# Shaping an antibody against a bacterial sulfurtransferase

A charged, loop-rich surface poses a chemical problem: polar groups give up water on binding and need well-placed partners in return. This site, on a bacterial rhodanese-related sulfurtransferase, mixed acidic and basic residues with a few hydrophobic ones.

Target sequence: MSWLINWYKNQCDGDWEHCYGVRISSLDNPGWRLSVSLGETGLESKKFIDIEIERTESDWVHCFIKNRSFEAACGVSNLMEAIEIFRKWVEN

Starting antibody Fv: VH: EVQLVESGPSLVKPSQTLSLTCSVTGDSITRYYWNWIRKFPGNKLEFMGYIGLRGKTLYKPSLKSRISITRDTSKNQYFLQLNSVTAEDTATYYCARDAPLDSPELDGILYWGQGTSVTVSS VL: DIQMTQTTSSLSASLGDGITISCRASQDIYKRLNWYQQKPDGTVKLLIYYASNLHSGVPSRFSGSGSGTDYSLTISNLEQEDIATYFCQQFFDYSFTFGGGTKLEIK

Predicted starting complex, target first:
């Protein structure tokens, strides 16, 4: 979580955050959705291989790029795993 | 309806700068990503770069040292400058708009102008 | 970068025929592929998006298919208005690349 907060802070320049953003919401599966805008960050052209991990009915994470954004859906306990996938991709 | 029209010189001398304008009507230039794409005489297409919602650019690496994409939001226009041209830059140049970001089903779709032919010759 | 290959650069067919145009990516692009038609007057129009979805207003004789690295555009019941160059475009990243195009002629 701290890494994502700092990443978002580093994108904010008084303008970027008015066009783009980070969204975390709950799913009724149940689970989480994470959406991170990549527009004008230089990451929107970085290749991301779709990730589909299903360990159990409640332990899963799906990540992909859509609409110039990093998108993740995951189980109730997997939000930090989704954030870590994003971090590793950004830093690799 | 959003429309794009390319304009600029049809003939440019080697070593000079190619300058093209894309004039946009039907919506604000600040709502979309805007691209430059060229088609070489052999029909090969090359993405050159884009300018985003806030005016930040991305360029094809092979062109990065010679290319500049800018915009004038008050005129609803964006521009291509390509420095130090050679005969290999002879092409038809297209401006192209991305799909709206609020329509994720249309992700990756490009909407093309009519194109303008540019010859680089002495 | 991701290379897109259309091995057929030109193709001749008769009215009423069916044709298939192939496009191969140098890596899996997860169906992030569009097909465009460039008419002889130079206009470029979208035909198929996300590998298989027909764009609004495009005749149903056009269809797209494929996954992974191999994609196809099929045109059935060819009409005179189908004289054009057809090209694929990947959007797996936003540094787009294009197939070399296939010019269709009606004989």
């Amino acid at each position: 979580m701290s890494w994502l907060i700092n990443w978002y802070k580093n994108q904010c320049d008084g303008d970027w955050e008015h066009c783009y953003g980070v969204r975390i919401s709950s799913l009724d599966n149940p689970g989480w959705r994470l959406s991170v805008s990549l527009g004008e960050t230089g990451l929107e052209s970085k290749k991301f291989i779709d990730i589909e991990i299903e360990r159990t009915e409640s332990d899963w994470v799906h990540c992909f790029i859509k609409n110039r954004s990093f998108e993740a859906a995951c189980g109730v306990s997997n939000l930090m795993e989704a954030i870590e996938i994003f971090r590793k991709w950004v830093e690799n | 309806e959003v429309q794009l029209v390319e304009s600029g010189p049809s003939l440019v001398k080697p070593s000079q700068t190619l300058s093209l304008t894309c004039s946009v009507t039907g919506d604000s230039i600040t709502r979309y990503y805007w691209n430059w794409i060229r088609k070489f005489p052999g029909n090969k297409l090359e993405f050159m770069g884009y300018i985003g919602l806030r005016g930040k650019t991305l360029y094809k690496p092979s062109l990065k040292s010679r290319i500049s994409i800018t915009r004038d939001t008050s005129k609803n226009q964006y521009f291509l400058q390509l420095n130090s041209v050679t005969a290999e830059d002879t092409a038809t140049y297209y401006c192209a708009r991305d799909a709206p970001l609020d329509s994720p089903e249309l992700d990756g779709i490009l909407y093309w102008g009519q194109g303008t032919s540019v010859t680089v010759s002495s | 970068d991701i290379q897109m290959t259309q091995t057929t650069s030109s193709l001749s067919a008769s009215l009423g025929d069916g044709i298939t145009i192939s496009c191969r990516a140098s890596q899996d692009i997860y169906k992030r592929l569009n097909w465009y038609q460039q008419k002889p007057d130079g206009t470029v129009k979208l035909l198929i998006y996300y590998a298989s979805n027909l764009h609004s207003g495009v005749p149903s004789r056009f269809s797209g298919s494929g996954s992974g690295t191999d994609y196809s555009l099929t045109i059935s019941n060819l009409e005179q208005e189908d004289i054009a160059t057809y090209f694929c475009q990947q959007f797996f990243d936003y540094s787009f690349t294009f197939g070399g195009g296939t010019k269709l002629e009606i004989k």

All structures and binding effects described here were computed predictions, not experimental findings. HC and LC mark the binder's heavy and light chains, with numbering sequential along each chain. Each round modified the parent sequence, meaning the best design up to that point.

## Round 1

With arginine in place of HC Tyr33 and asparagine in place of LC Asp93, predicted binding was far worse. The tyrosine had hydrogen-bonded to target Tyr20, Glu44 and the Glu40 backbone and rested against Arg68, while the aspartate had touched target Ser45. The variant could not be placed reliably, so repulsion between the arginines remained conjecture. Neither replacement was kept.

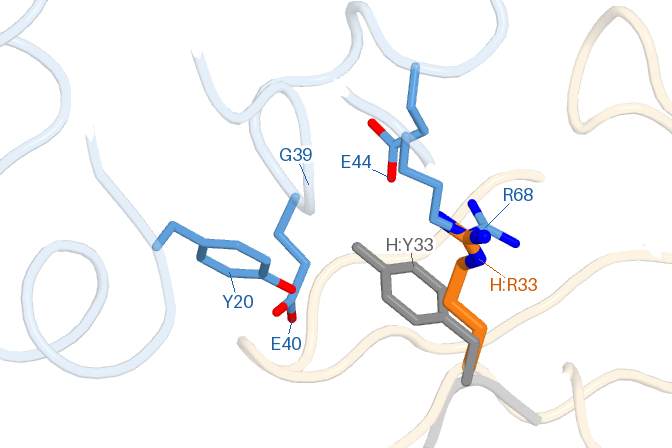
Arginine (orange) in place of HC Tyr33 (gray), overlaid on the parent pose near target Tyr20, Glu40, Glu44 and Arg68 (blue). Only one of the repeated predictions is pictured each time, with dashes for its possible hydrogen bonds; the text counts only contacts that most of the models share.

## Round 2

Serine in place of HC Gly52, with lysine in place of HC Leu53, was predicted to weaken binding. Serine added a hydrogen bond to target Glu40, and lysine one to the target Cys19 backbone. However, bonds from HC Tyr33 to target Tyr20 and from HC Gly55 to target Glu40 disappeared, perhaps outweighing those gains. The parent sequence stayed.

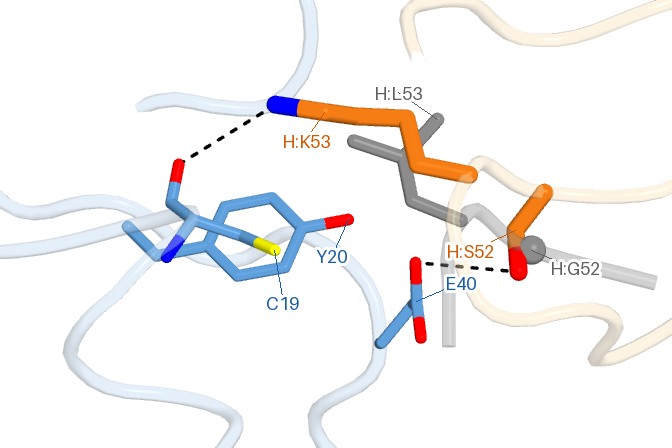
Serine and lysine in place of HC Gly52 and Leu53, with target Cys19, Tyr20 and Glu40.

## Round 3

The binder bearing asparagine in place of HC Arg54 and arginine in place of LC Tyr30 was predicted to engage the target less tightly than the parent sequence. HC Arg54 had formed salt bridges with target Asp13, Asp15 and Glu40, which neutral asparagine could not. New bridges from LC Arg30 to target Asp50 and from HC Lys56 to target Asp13 apparently fell short, and the pair was dropped.

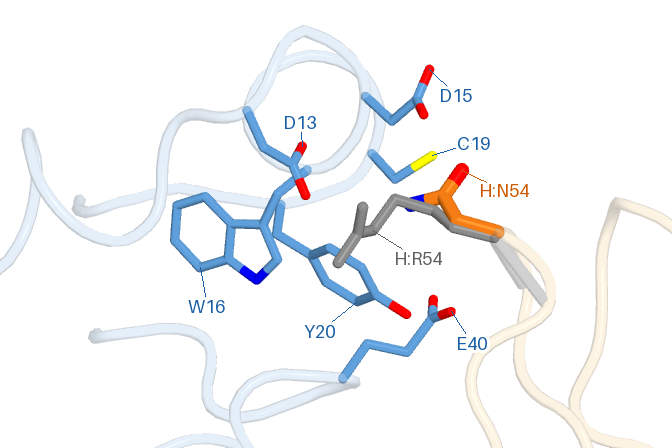
Asparagine in place of HC Arg54, with target Asp13, Asp15, Trp16 and Glu40.

## Round 4

With glutamine in place of HC Pro100, modelled binding was worse. Proline had only grazed target Asn67, and glutamine found no lasting partner. Contacts shifted elsewhere, including loss of the HC Leu101 backbone bond to target Asn67. Proline, which may have stiffened the loop usefully, was retained.

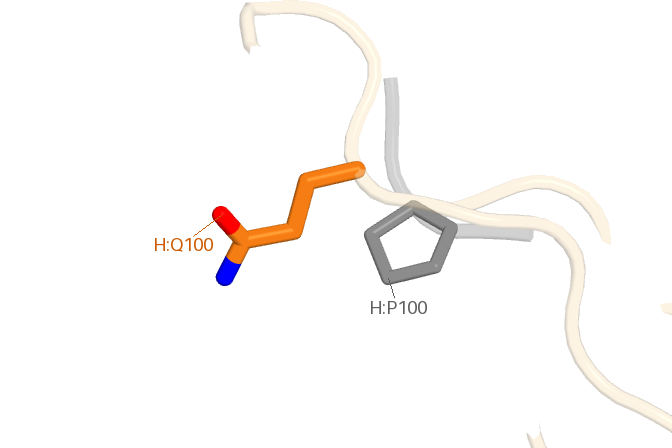
Glutamine in place of HC Pro100, with no target residue close enough to draw.

## Round 5

Serine in place of HC Gly52, this time alone, weakened predicted binding. It again hydrogen-bonded to target Glu40, but the backbones of HC Gly55 and Lys56 lost their bonds to that residue. Glycine probably left room for the loop to cradle the glutamate, and it stayed.

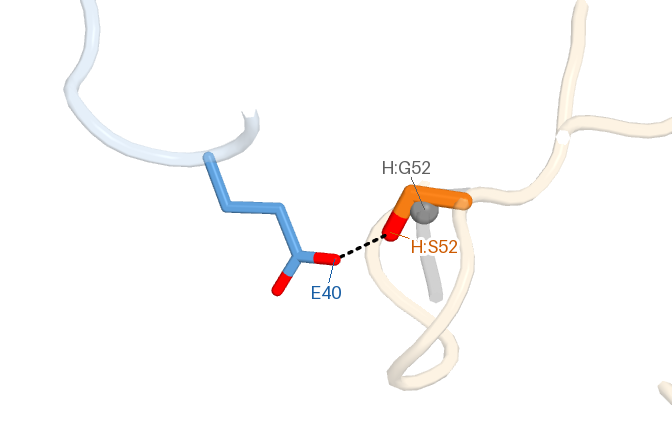
Serine in place of HC Gly52, beside target Glu40.

## Round 6

The binder bearing alanine in place of HC Arg54 and leucine in place of LC Phe92 was expected to hold the target less tightly. Alanine gave up the arginine's salt bridges, although HC Lys56 again reached target Asp13. Leucine lost the ring's contact with target Lys47. Either loss could have mattered, and both replacements were discarded.

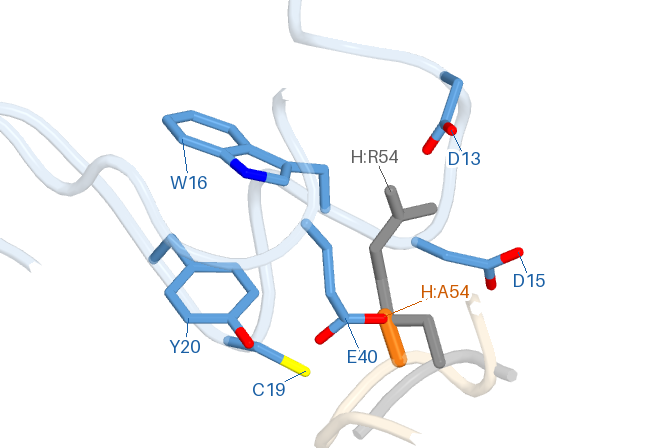
Alanine in place of HC Arg54, with target Asp13, Asp15, Trp16 and Glu40.

## Round 7

With methionine in place of LC Arg32, computed binding was far worse. Arginine had made a salt bridge with target Asp50 and a hydrogen bond to the target Ile65 backbone. No dependable structure emerged, but methionine's side chain could supply neither interaction, a likely explanation. Arginine was retained.

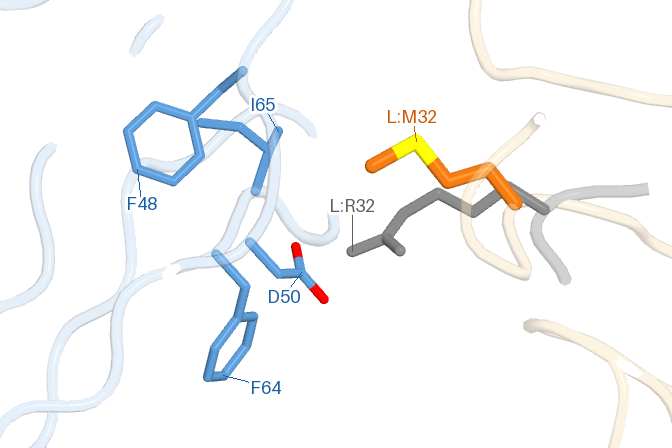
Methionine in place of LC Arg32, with target Phe48, Asp50, Phe64 and Ile65.

## Round 8

Threonine in place of HC Leu58, with tyrosine in place of HC Asp98, was predicted to weaken binding greatly. Leucine had merely brushed target Ser45, whereas aspartate had paired with target Arg68. Losing that salt bridge seemed the likelier cause, though the variant's placement was uncertain and neither change was isolated. Both were dropped.

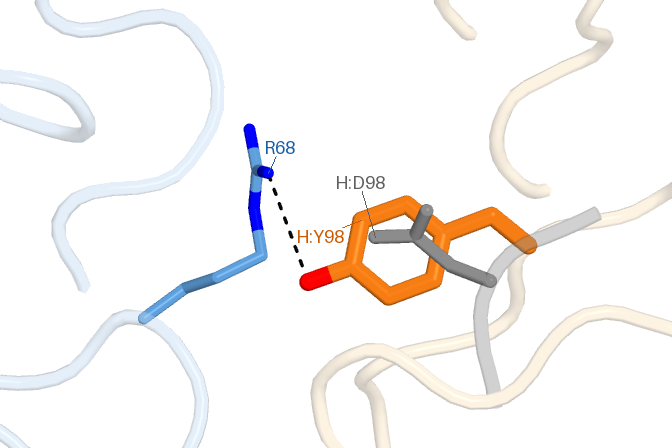
Tyrosine in place of HC Asp98, with target Arg68.

## Round 9

The binder bearing tryptophan in place of LC Gln27 was predicted to engage the target about as tightly as the parent sequence. A glancing contact with target Lys47 became one with Ile49, and HC Tyr50 gained a hydrogen bond to target Arg68. The large ring apparently found little surface to cover and was not adopted.

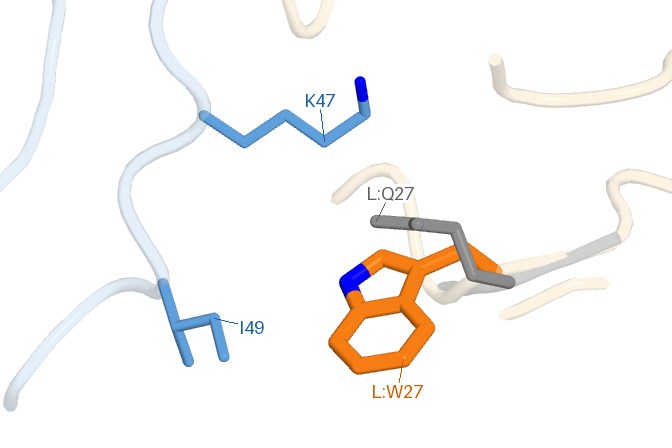
Tryptophan in place of LC Gln27, with target Lys47 and Ile49.

## Round 10

With histidine in place of HC Gly52 and asparagine in place of LC Tyr30, predicted binding was far worse. Histidine may have crowded target Glu40, while asparagine lacked the ring that had lain against target Ile49 and Asp50. No trustworthy complex was available to check either idea, and the parent sequence stayed.

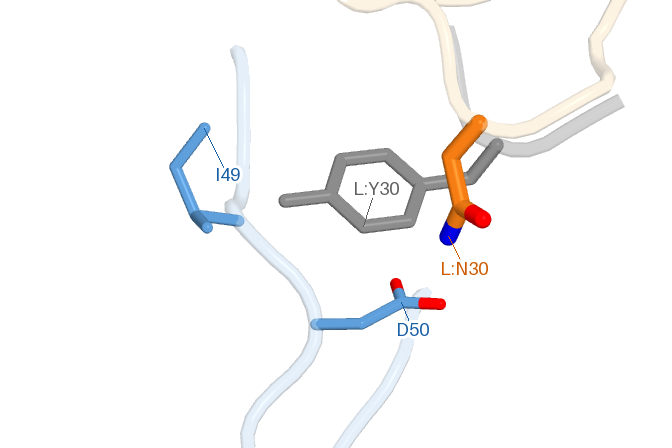
Asparagine in place of LC Tyr30, overlaid on the parent pose near target Ile49 and Asp50.

## Round 11

Glutamine in place of HC Tyr33, with alanine in place of HC Leu101, sharply weakened modelled binding. Both original side chains had leaned on target Arg68, and the tyrosine had also supported a hydrogen-bond network. Smaller residues plausibly left that region unfilled, although the new contacts were uncertain. Neither was kept.

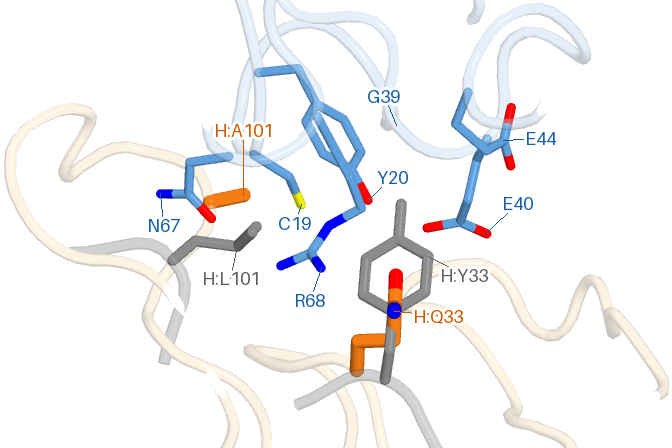
Glutamine and alanine in place of HC Tyr33 and Leu101, with target Tyr20, Glu44, Asn67 and Arg68.

## Round 12

The binder bearing aspartate in place of HC Tyr50 and tyrosine in place of HC Asp98 was expected to hold the target far less tightly. One replacement put an acid where tyrosine had hydrogen-bonded to target Glu44, and the other removed the charge partner of target Arg68. Mismatched charges were a reasonable inference, without a reliable structure to confirm it. The pair was rejected.

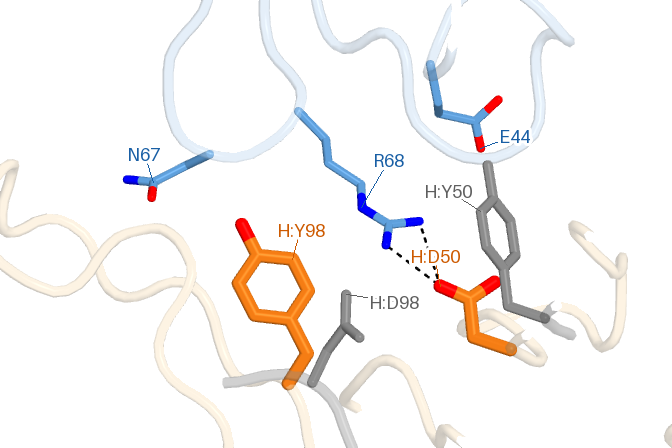
Aspartate and tyrosine in place of HC Tyr50 and Asp98, with target Glu44, Asn67 and Arg68.

## Round 13

With tyrosine in place of HC Arg54 and isoleucine in place of HC Pro104, computed binding was far worse. Tyrosine lacked the charge that had matched the target's acidic cluster, and removing proline may have reshaped the loop touching target Asn67. The variant had no convincing bound arrangement and was set aside.

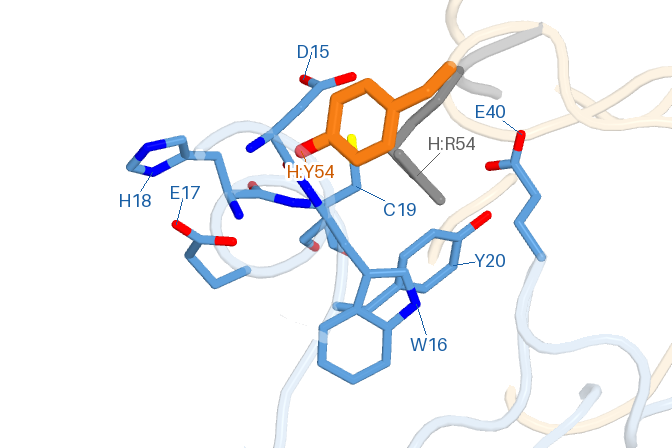
Tyrosine in place of HC Arg54, overlaid on the parent pose near target Asp15, Trp16, Tyr20 and Glu40.

## Round 14

Isoleucine in place of HC Leu106 was predicted to strengthen binding. Leucine had made no persistent contact, but now the backbones of HC Ile106 and Ser103 hydrogen-bonded to target Asn67. LC Tyr94 also reached target Glu44 and Ser45. Branching nearer the backbone may have favored a better-fitting loop shape. This variant became the parent sequence.

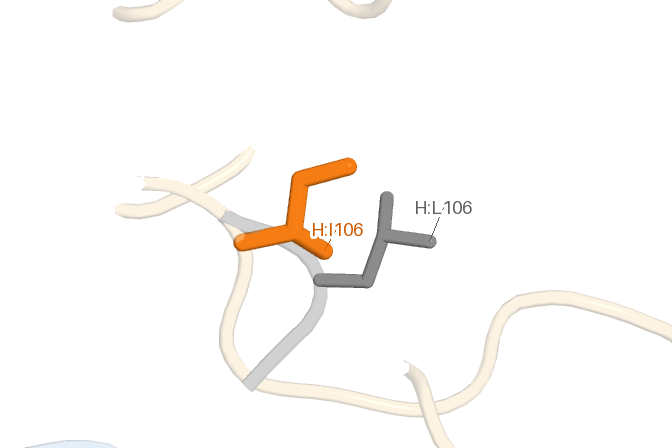
Isoleucine in place of HC Leu106, with no target residue close enough to draw.

## Round 15

The binder bearing tyrosines in place of LC Phe92 and Phe96 was predicted to engage the target more tightly. LC Tyr92 stayed against target Lys47 and added packing and a hydrogen bond with Phe48, the latter to its backbone. LC Tyr96 hydrogen-bonded to target Arg68, where phenylalanine had lacked a steady partner. The hydroxyls seemingly outweighed backbone bonds lost elsewhere, and both replacements were carried forward, their separate shares unknown.

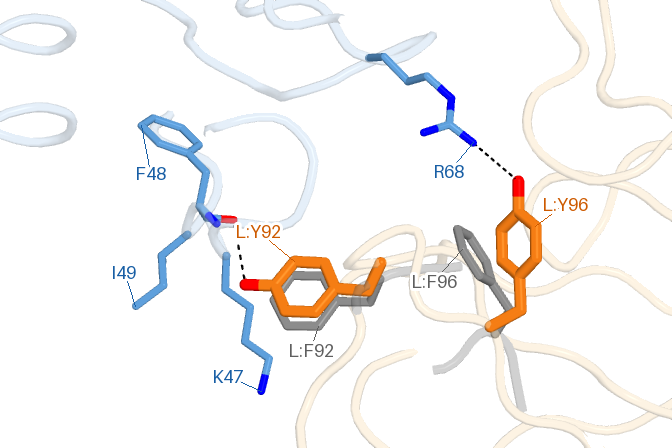
Tyrosines in place of LC Phe92 and Phe96, with target Lys47, Phe48, Ile49 and Arg68.

## Round 16

With aspartate in place of HC Glu105 and lysine in place of LC Ser95, modelled binding was better. Aspartate preserved a backbone hydrogen bond to target Lys66, while lysine reached target Ser45, which serine had not steadily touched. HC Leu101 and Asp107 gained contacts with target Asn67, and LC Asp93 bonded to target Ser45, suggesting a closer overall fit. Both replacements entered the parent sequence.

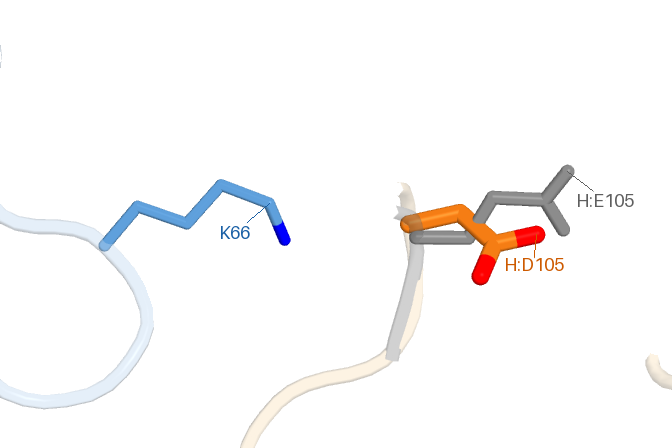
Aspartate in place of HC Glu105, with target Lys66.

## Round 17

Glycine in place of HC Arg54, with aspartate in place of LC Tyr96, greatly weakened predicted binding. Glycine removed the side chain serving the target's acidic cluster, and aspartate, despite its complementary charge, may have been too short to reach target Arg68. The resulting geometry was uncertain, and neither was kept.

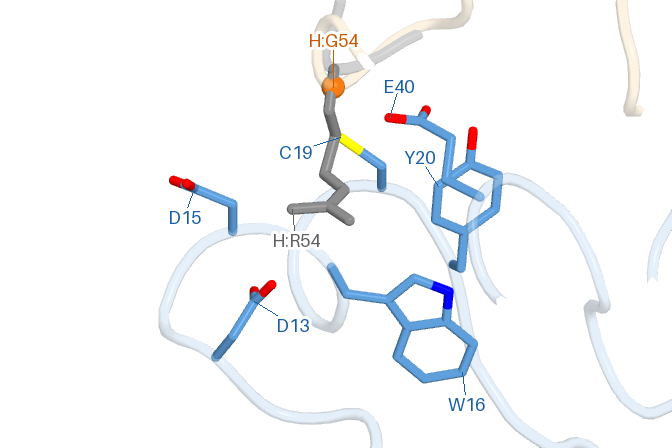
Glycine in place of HC Arg54, with target Asp13, Asp15, Trp16 and Glu40.

## Round 18

The binder bearing serine in place of HC Gly52 and isoleucine in place of HC Leu101 was expected to hold the target less tightly. Serine again bonded to target Glu40, while HC Tyr33 and Leu53 lost their bonds to it. Isoleucine touched target Tyr20 instead of Asn67 and Arg68. Either shift could have contributed, and both replacements were dropped.

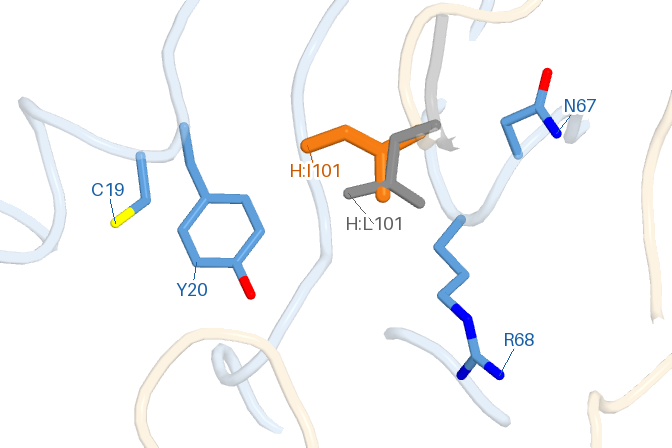
Isoleucine in place of HC Leu101, with target Cys19, Tyr20, Asn67 and Arg68.

## What the predictions favored

The best design came from round 16 and was predicted to bind far better than the start. It carried HC Asp105 and Ile106 with LC Tyr92, Lys95 and Tyr96.

Final sequence: VH: EVQLVESGPSLVKPSQTLSLTCSVTGDSITRYYWNWIRKFPGNKLEFMGYIGLRGKTLYKPSLKSRISITRDTSKNQYFLQLNSVTAEDTATYYCARDAPLDSPDIDGILYWGQGTSVTVSS VL: DIQMTQTTSSLSASLGDGITISCRASQDIYKRLNWYQQKPDGTVKLLIYYASNLHSGVPSRFSGSGSGTDYSLTISNLEQEDIATYFCQQFYDYKYTFGGGTKLEIK

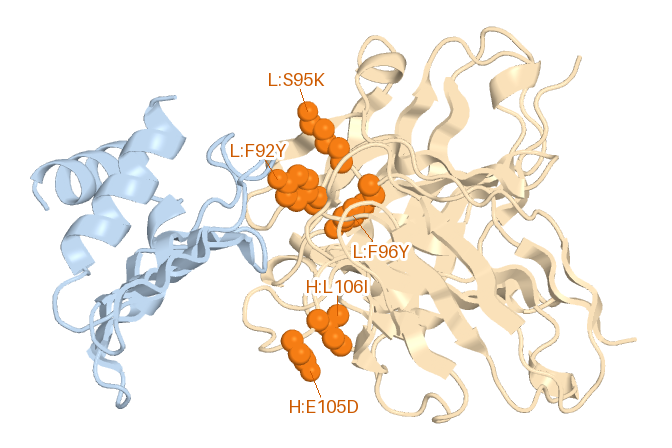
The final complex, with the target pale blue, the binder pale orange and side chains differing from the start as orange spheres.

The predictions favored matched charges: HC Arg54 at target Asp13, Asp15 and Glu40, LC Arg32 at target Asp50, and HC Asp98 at target Arg68. Every variant lacking one fared worse, although only LC Arg32 was replaced alone.

They also favored tyrosines around those anchors. HC Tyr33 and Tyr50 addressed target Glu44 and Arg68, LC Tyr96 bonded to the same arginine, and LC Tyr30 and Tyr92 covered the target stretch from Lys47 to Asp50. Loop shape appeared to matter too, with glycine preferred at HC 52, proline at HC 100 and isoleucine at HC 106.

The changes to avoid, on this evidence, were neutralizing the anchors, removing interface rings, and adding a side-chain hydrogen bond at the expense of the backbone bonds around target Glu40.